Biochemist: The target is DNA polymerase III subunit psi from Vibrio tapetis: MSQHPYLEEMQIDQWIIHRPDNLVYGKDTRVISLSDDCLLLLVASGIPVGNDVEFFAKVAKSFGVALSQAQFIQASALDNVEVNDSTEWIWLTGMPEAAIQAVKQRWPDKKILSSLPLNQINDNNIERRALWQQIKSYE

The starting nanobody, numbered sequentially along its chain: QVQLVESGGGLVQAGDSLRLSCAASGRTESIYRMGWFRQAPGKERERVASIGRLGFYKDYADSVKGRFTISRDNAKRTLYLQMNTLKPEDTAVYYCAARDRGRQDYWGQGTQVTVSS

In silico complex, binder last:
């Protein structure tokens, strides 16, 4: 029996198209669009699996977001993502402070969460508390 | 439609510093990456540096790492290239470039940088 009941509900799409773009600028420049029903963008080093998906789903539910309303991108794709009006939340995991501040400046009307990578907060009460305080601050 | 205008080029001596600016106008909100390119006489144009829209993912050619710094000021819609410890081999026409969401490229007309020995 599956120990990860939330995995099938999470709508995780790979937004990065794996085609050569010549790298004229030295970096990928292809635009990533989020779905019209995406409420939460997760930025992480990889797609959450196992207990990390369950933890992610519980946290998202606490501020009214179903797993099916979340999408994932890697940090390297953040320069290329189109964040639409429906996306209320951006959750940055494992990001340096300069990147967190750049996101806040770029999307000042979005609710920004920042934390360690999911696998480093799932079993850490101090980090869970810090995350919860950020969520509560947007009440 | 995006217009790019470079400034700040000139004649300097080896070891000097120079700061290039690129003013962007038009539909700049659609720009996802900007960069500096250069072309020396008889050579192909090469990437010098590039920077993403958030301002922290940067790329540099090996020949300029540690000497050149790219930055942007989104409020002023301006891209910068700080060039320190200039060498005669940095002599070139420097171009500002931008790529929009449709992957169309826009180019400035260039500014000459000449570094004498």
């Amino acid at each position: 029996m599956s120990q990860h009941p939330y995995l099938e509900e999470m709508q995780i799409d790979q937004w990065i198209i794996h085609r050569p773009d010549n790298l004229v600028y030295g970096k990928d420049t292809r635009v990533i669009s989020l779905s019209d029903d995406c409420l939460l963008l997760l930025v992480a080093s990889g797609i959450p699996v196992g207990n990390d998906v369950e933890f992610f789903a519980k946290v998202a539910k606490s501020f009214g977001v179903a797993l099916s309303q979340a999408q994932f991108i890697q940090a390297s794709a953040l320069d290329n993502v189109e964040v639409n009006d429906s996306t209320e939340w951006i959750w940055l995991t494992g990001m340096p402070e300069a990147a967190i501040q750049a996101v806040k400046q770029r999307w000042p009307d979005k609710k920004i969460l920042s934390s360690l990578p999911l696998n480093q907060i799932n079993d850490n009460n101090i980090e869970r508390r810090a995350l919860w305080q950020q969520i509560k601050s947007y009440e | 439609q995006v217009q790019l205008v470079e400034s700040g080029g000139g004649l300097v001596q080896a070891g000097d510093s120079l700061r290039l600016s690129c003013a962007a106008s038009g539909r700049t909100e659609s720009i996802y990456r900007m960069g500096w390119f250069r072309q020396a006489p008889g050579k192909e144009r090469e990437r010098v540096a590039s920077i993403g829209r958030l301002g922290f993912y940067k790329d540099y050619a090996d020949s300029v790492k540690g000497r050149f710094t790219i930055s942007r000021d989104n409020a002023k819609r301006t891209l910068y290239l700080q060039m320190n410890t200039l060498k005669p081999e940095d002599t070139a026409v420097y171009y500002c470039a931008a790529r929009d969401r449709g992957r169309q490229d826009y180019w400035g007309q260039g500014t000459q940088v000449t570094v004498s020995s």

Structural biologist: All structures and outcomes here come from computational prediction, not measurement.

Biochemist: The first trial is R101F, in the nanobody's CDR3. What does it do?

Structural biologist: Arg101 forms a salt bridge with target Glu82. Computed binding drops sharply, and no reliable pose emerges. The starting design may depend on that charge pair.

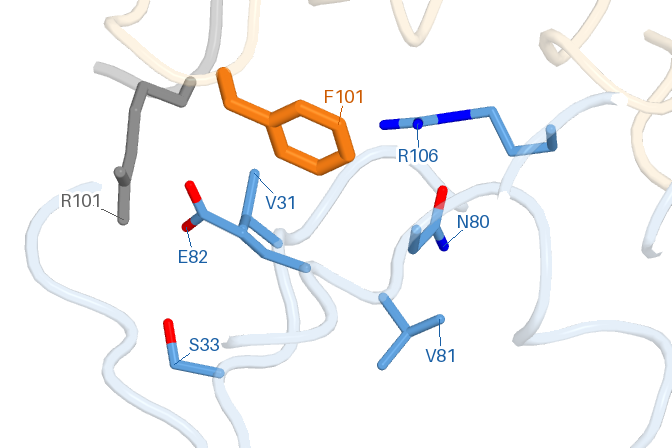
R101F near target Val31 and Glu82, with the old side chain gray, the new one orange and target residues blue. Throughout, dashed lines are the polar contacts of just the one model drawn; the discussion ignores those that don't recur across predictions.

Biochemist: What about F56L, in CDR2?

Structural biologist: Phe56 rests on target Ala99. Computed binding goes up, making this the best design so far. Leucine keeps that contact, so the contacts don't explain the gain.

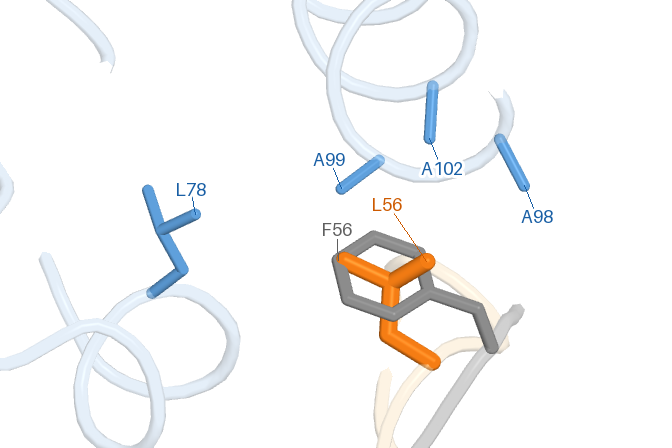
F56L beside target Leu78 and Ala99.

Biochemist: And R53Y/L54A/Y57W on top of that?

Structural biologist: Arg53 and Leu54 make backbone hydrogen bonds to target Asp79, and Leu54 also packs against target Leu78, Ala102 and Arg106. Tyr57 contacts target Ala75 and Ser76. Computed binding falls steeply, leaving the pose uncertain. Alanine may fill too little space, but the mutations can't be separated.

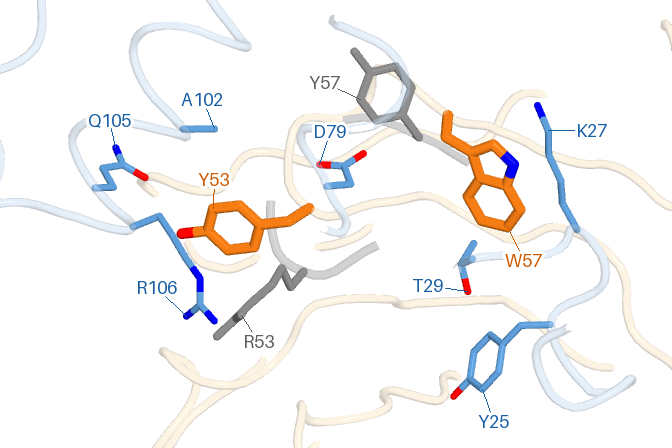
R53Y and Y57W near target Lys27, Asp79 and Arg106.

Biochemist: R53Q by itself?

Structural biologist: Arg53 sits near the like charge of target Arg106. Computed binding goes down. Glutamine hydrogen-bonds to that arginine and the target backbone, but binder Tyr32, Arg47 and Tyr57 each lose a contact, which may outweigh the gains here.

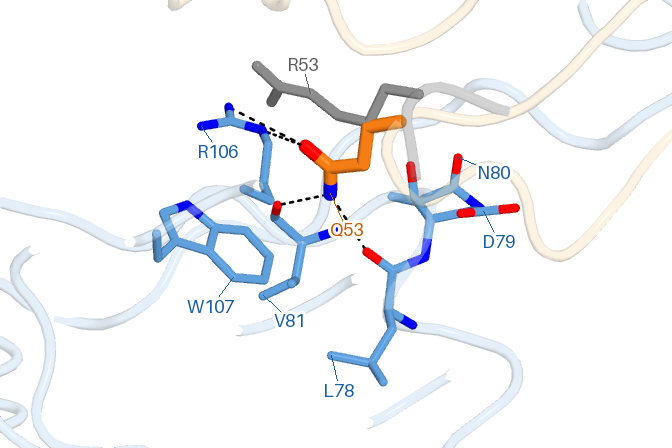
R53Q among target Asp79, Val81 and Arg106.

Biochemist: What happens with Y32L/L56I/R99A?

Structural biologist: Tyr32 in CDR1 lies against target Val31 and Asn80, Leu56 against target Ala99, and Arg99 in CDR3 against target Tyr25 and Thr29. Computed binding goes far down, with no dependable pose. Shrinking two large contact residues is a plausible cause.

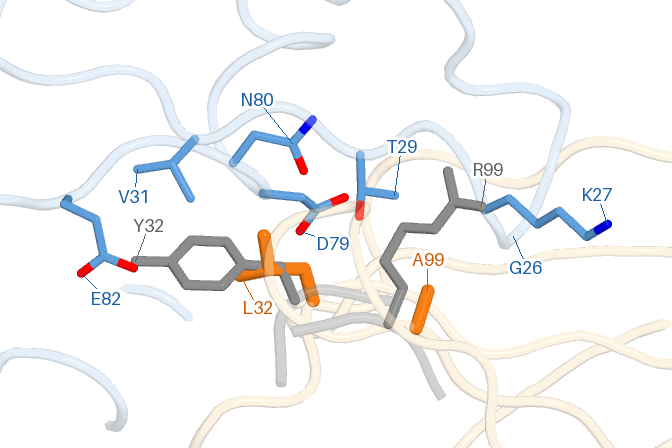
Y32L and R99A near target Thr29, Val31 and Asn80.

Biochemist: Then M34Y/R53Q/L54F/R101F?

Structural biologist: Met34 grazes target Tyr25, Arg53 neighbors target Arg106, Leu54 packs around target Leu78 and Ala102, and Arg101 pairs with target Glu82. Computed binding rises, and all four are carried forward. Tyr34 still makes little contact, while Gln53 hydrogen-bonds to the backbone of target Asp79 and Val81. Phe54 adds target Val103 and Trp107, and Phe101 lies on target Val31, Val81 and Glu82. Broader nonpolar packing may help. R53Q and R101F each hurt alone, so context matters.

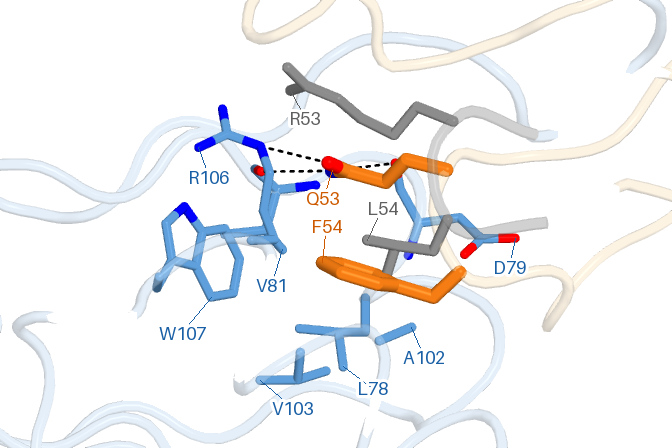
L54F and R53Q among target Asp79, Val103, Arg106 and Trp107.

Biochemist: How does Y57T fare?

Structural biologist: Tyr57 now stretches along target Lys27 to Thr29 and touches Ser76. Computed binding goes up, so threonine stays. It gives up the loop contacts but bonds to target Asp79 through both backbone and side chain. A short hydroxyl donor probably suits that carboxylate.

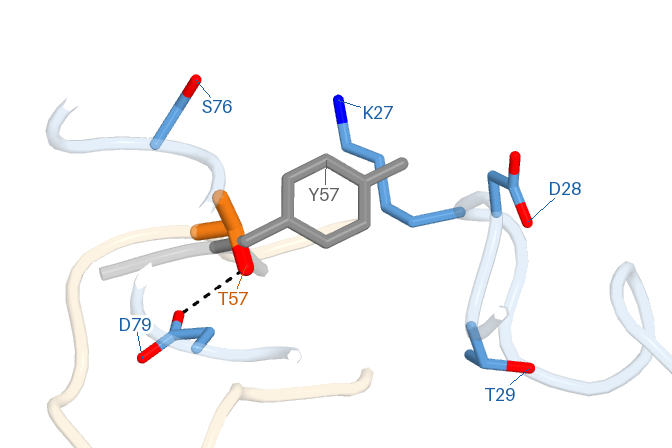
Y57T near target Lys27, Ser76 and Asp79.

Biochemist: Y32I/G52S/L56F?

Structural biologist: Tyr32 contacts target Thr29, Val31 and Asn80, Gly52 just brushes target Asp79, and Leu56 meets target Leu78, Met95 and Ala99. Computed binding plunges, and the pose is unreliable. Losing the tyrosine or crowding Asp79 could be responsible.

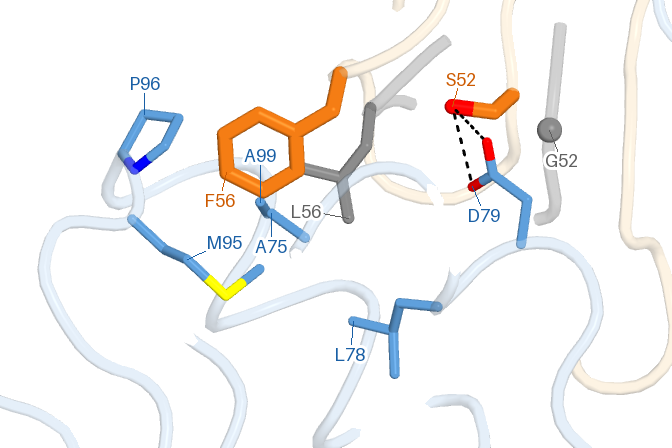
L56F and G52S near target Leu78, Asp79 and Met95.

Biochemist: What does S30R do in CDR1?

Structural biologist: Ser30 has no lasting target contact. Computed binding is essentially unchanged, and serine remains. Arginine reaches target Glu82, but that salt bridge may barely repay the cost of displacing water.

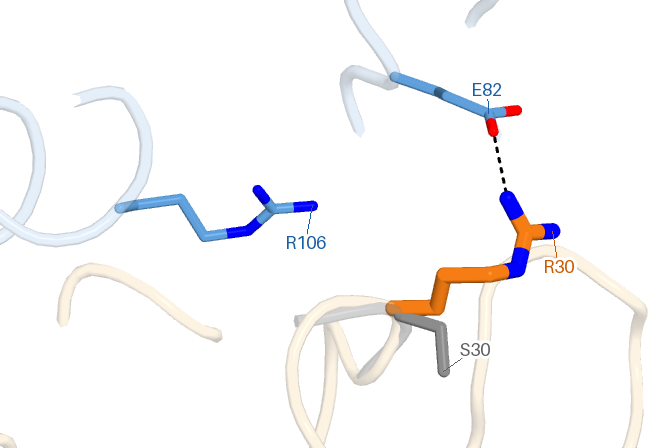
S30R near target Glu82 and Arg106.

Biochemist: And R33F/G52L/F54Y/L56I?

Structural biologist: Arg33 lies along target Tyr25, Lys27 and Thr29. Gly52 skims target Asp79, while Phe54 and Leu56 flank target Leu78. Computed binding goes down heavily, without a trustworthy pose. Leucine might not fit where glycine sat, though no mutation is isolated.

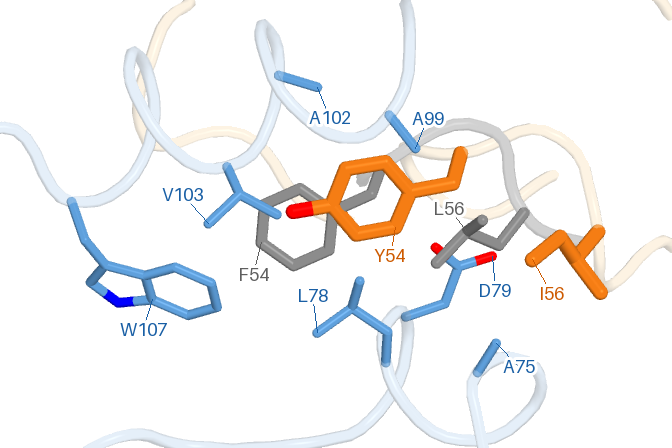
F54Y and L56I near target Leu78, Ala99 and Trp107.

Biochemist: How about S30R/I31T/F54Y?

Structural biologist: Ser30 and Ile31 make no stable contact, and Phe54's neighbors include target Leu78, Val103 and Trp107. Computed binding climbs, giving a new best design so far. Arg30 pairs with target Glu82, Thr31 stays clear, and Tyr54 keeps most of the packing while hydrogen-bonding to Trp107. Binder Leu56 also gains target Pro96. The tyrosine hydroxyl may contribute, but the credit belongs to the set.

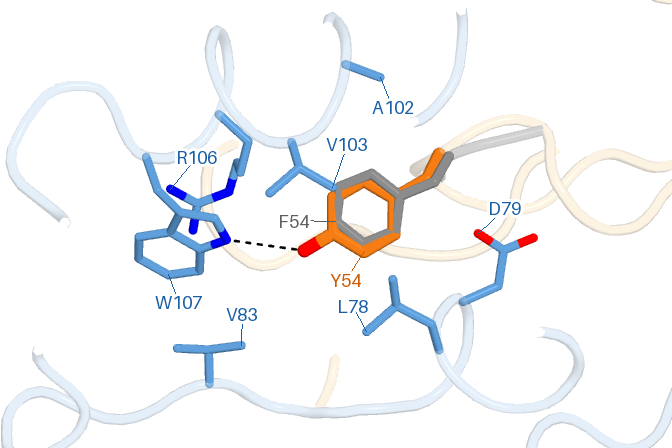
F54Y among target Leu78, Val103, Arg106 and Trp107.

Biochemist: R30N/R33F/Y54N/R99Y?

Structural biologist: Arg30 pairs with target Glu82, Arg33 and Arg99 contact target Tyr25 and Thr29, and Tyr54 bonds to target Trp107. There is a large fall in computed binding, and the nanobody docks differently. Asn30 loses contact, Phe33 and Tyr99 move to the region around target Ala99, and Asn54 meets target Asp79 and Asn80. Too many anchors probably vanish at once.

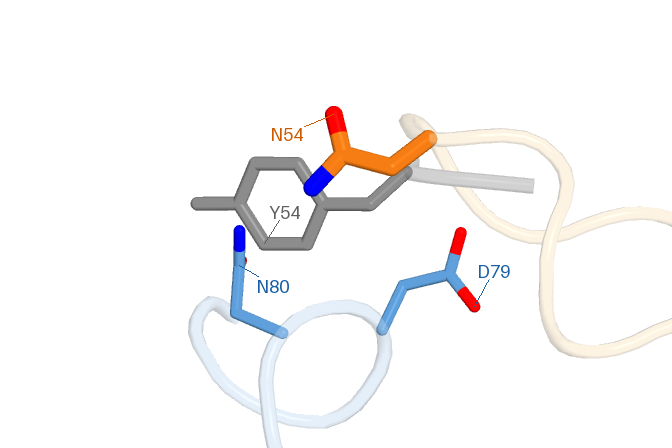
Y54N near target Asp79 and Asn80, with the old binder laid onto the new pose.

Biochemist: What about E29D, in CDR1?

Structural biologist: Glu29 hydrogen-bonds to target Arg106 through its backbone. Computed binding holds level, so glutamate stays. Aspartate keeps the bond, which presumably needs no particular side-chain length.

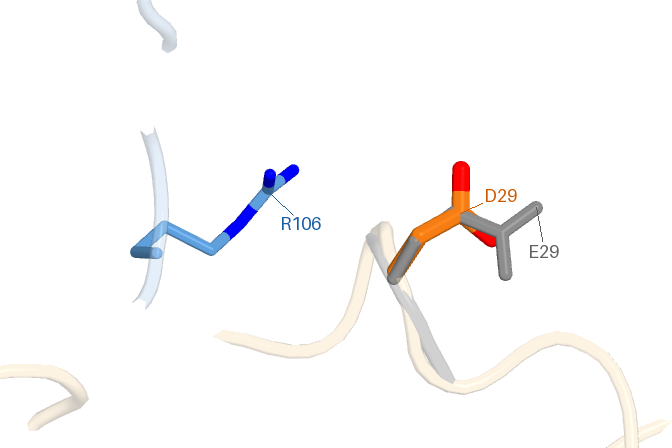
E29D beside target Arg106.

Biochemist: And Y32G?

Structural biologist: Tyr32 packs against target Thr29, Val31 and Asn80 and bonds to Thr29's backbone. Computed binding goes down sharply. Glycine holds none of these contacts, and new bonds from binder Thr31 and Gln53 don't compensate. The ring is probably an anchor, although glycine may also loosen the loop.

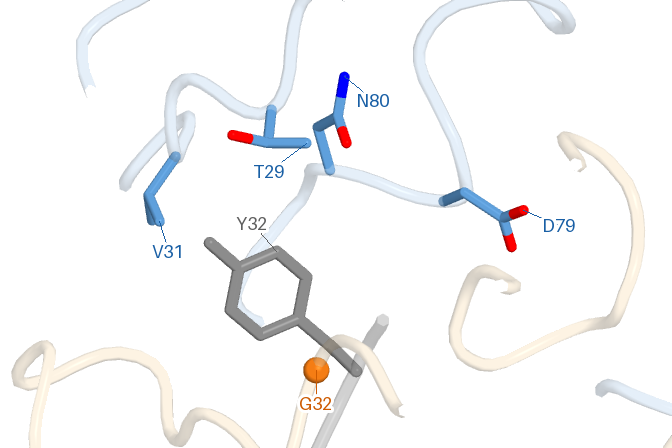
Y32G near target Thr29, Val31 and Asn80.

Biochemist: What comes of Y34K/Y54F/L56M/D59S?

Structural biologist: Tyr34 hardly meets target Tyr25, Tyr54 bonds to target Trp107, Leu56 covers target Leu78, Met95, Pro96 and Ala99, and Asp59 rests on target Gly26 and Lys27. Computed binding declines. Lys34 stays marginal, Met56 adds target Ala75, and Ser59 bonds to Tyr25's backbone, but Phe54 loses the Trp107 hydrogen bond. That loss or the altered charges may be responsible.

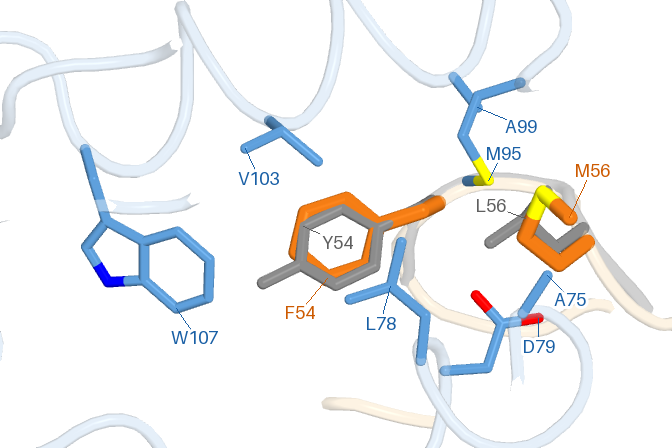
Y54F and L56M near target Leu78, Met95 and Trp107.

Biochemist: Which design is best overall?

Structural biologist: The one carrying S30R/I31T/M34Y/R53Q/L54Y/F56L/Y57T/R101F, with a confidently modelled interface and computed binding far above the start: QVQLVESGGGLVQAGDSLRLSCAASGRTERTYRYGWFRQAPGKERERVASIGQYGLTKDYADSVKGRFTISRDNAKRTLYLQMNTLKPEDTAVYYCAARDFGRQDYWGQGTQVTVSS

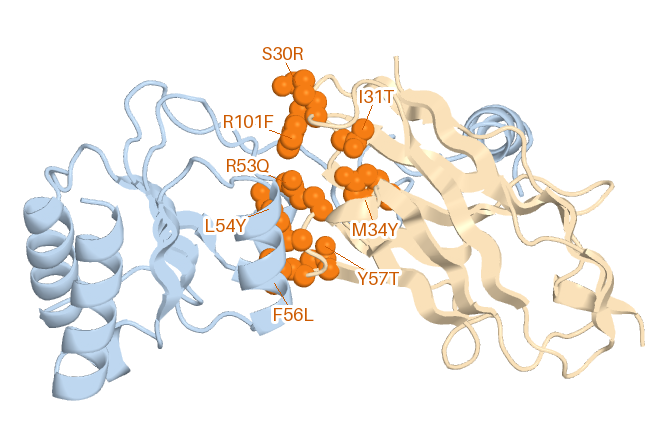
The final complex, with the target pale blue, the binder pale orange and side chains that differ from the start as orange spheres.

Biochemist: So what does this target want from a binder?

Structural biologist: The predictions favor a CDR2 that hydrogen-bonds around target Asp79, using Gln53, Thr57 and its own backbone. Beside it, they favor nonpolar packing around target Leu78, with leucine at binder position 56 and an aromatic at 54, probably tyrosine to bond with target Trp107. Binder Tyr32 covers target Thr29, Val31 and Asn80, while binder Arg33, Phe37, Arg47, Ser50 and Arg99 surround target Tyr25. Binder Phe101 and Gln53 are favored only in combination with other mutations, and Arg30's salt bridge makes no difference alone.

The clearest thing to avoid is stripping away the Tyr32 side chain. Shrinking binder position 54, enlarging Gly52 and replacing Arg33 or Arg99 also look unfavorable, though that evidence comes only from combined mutations.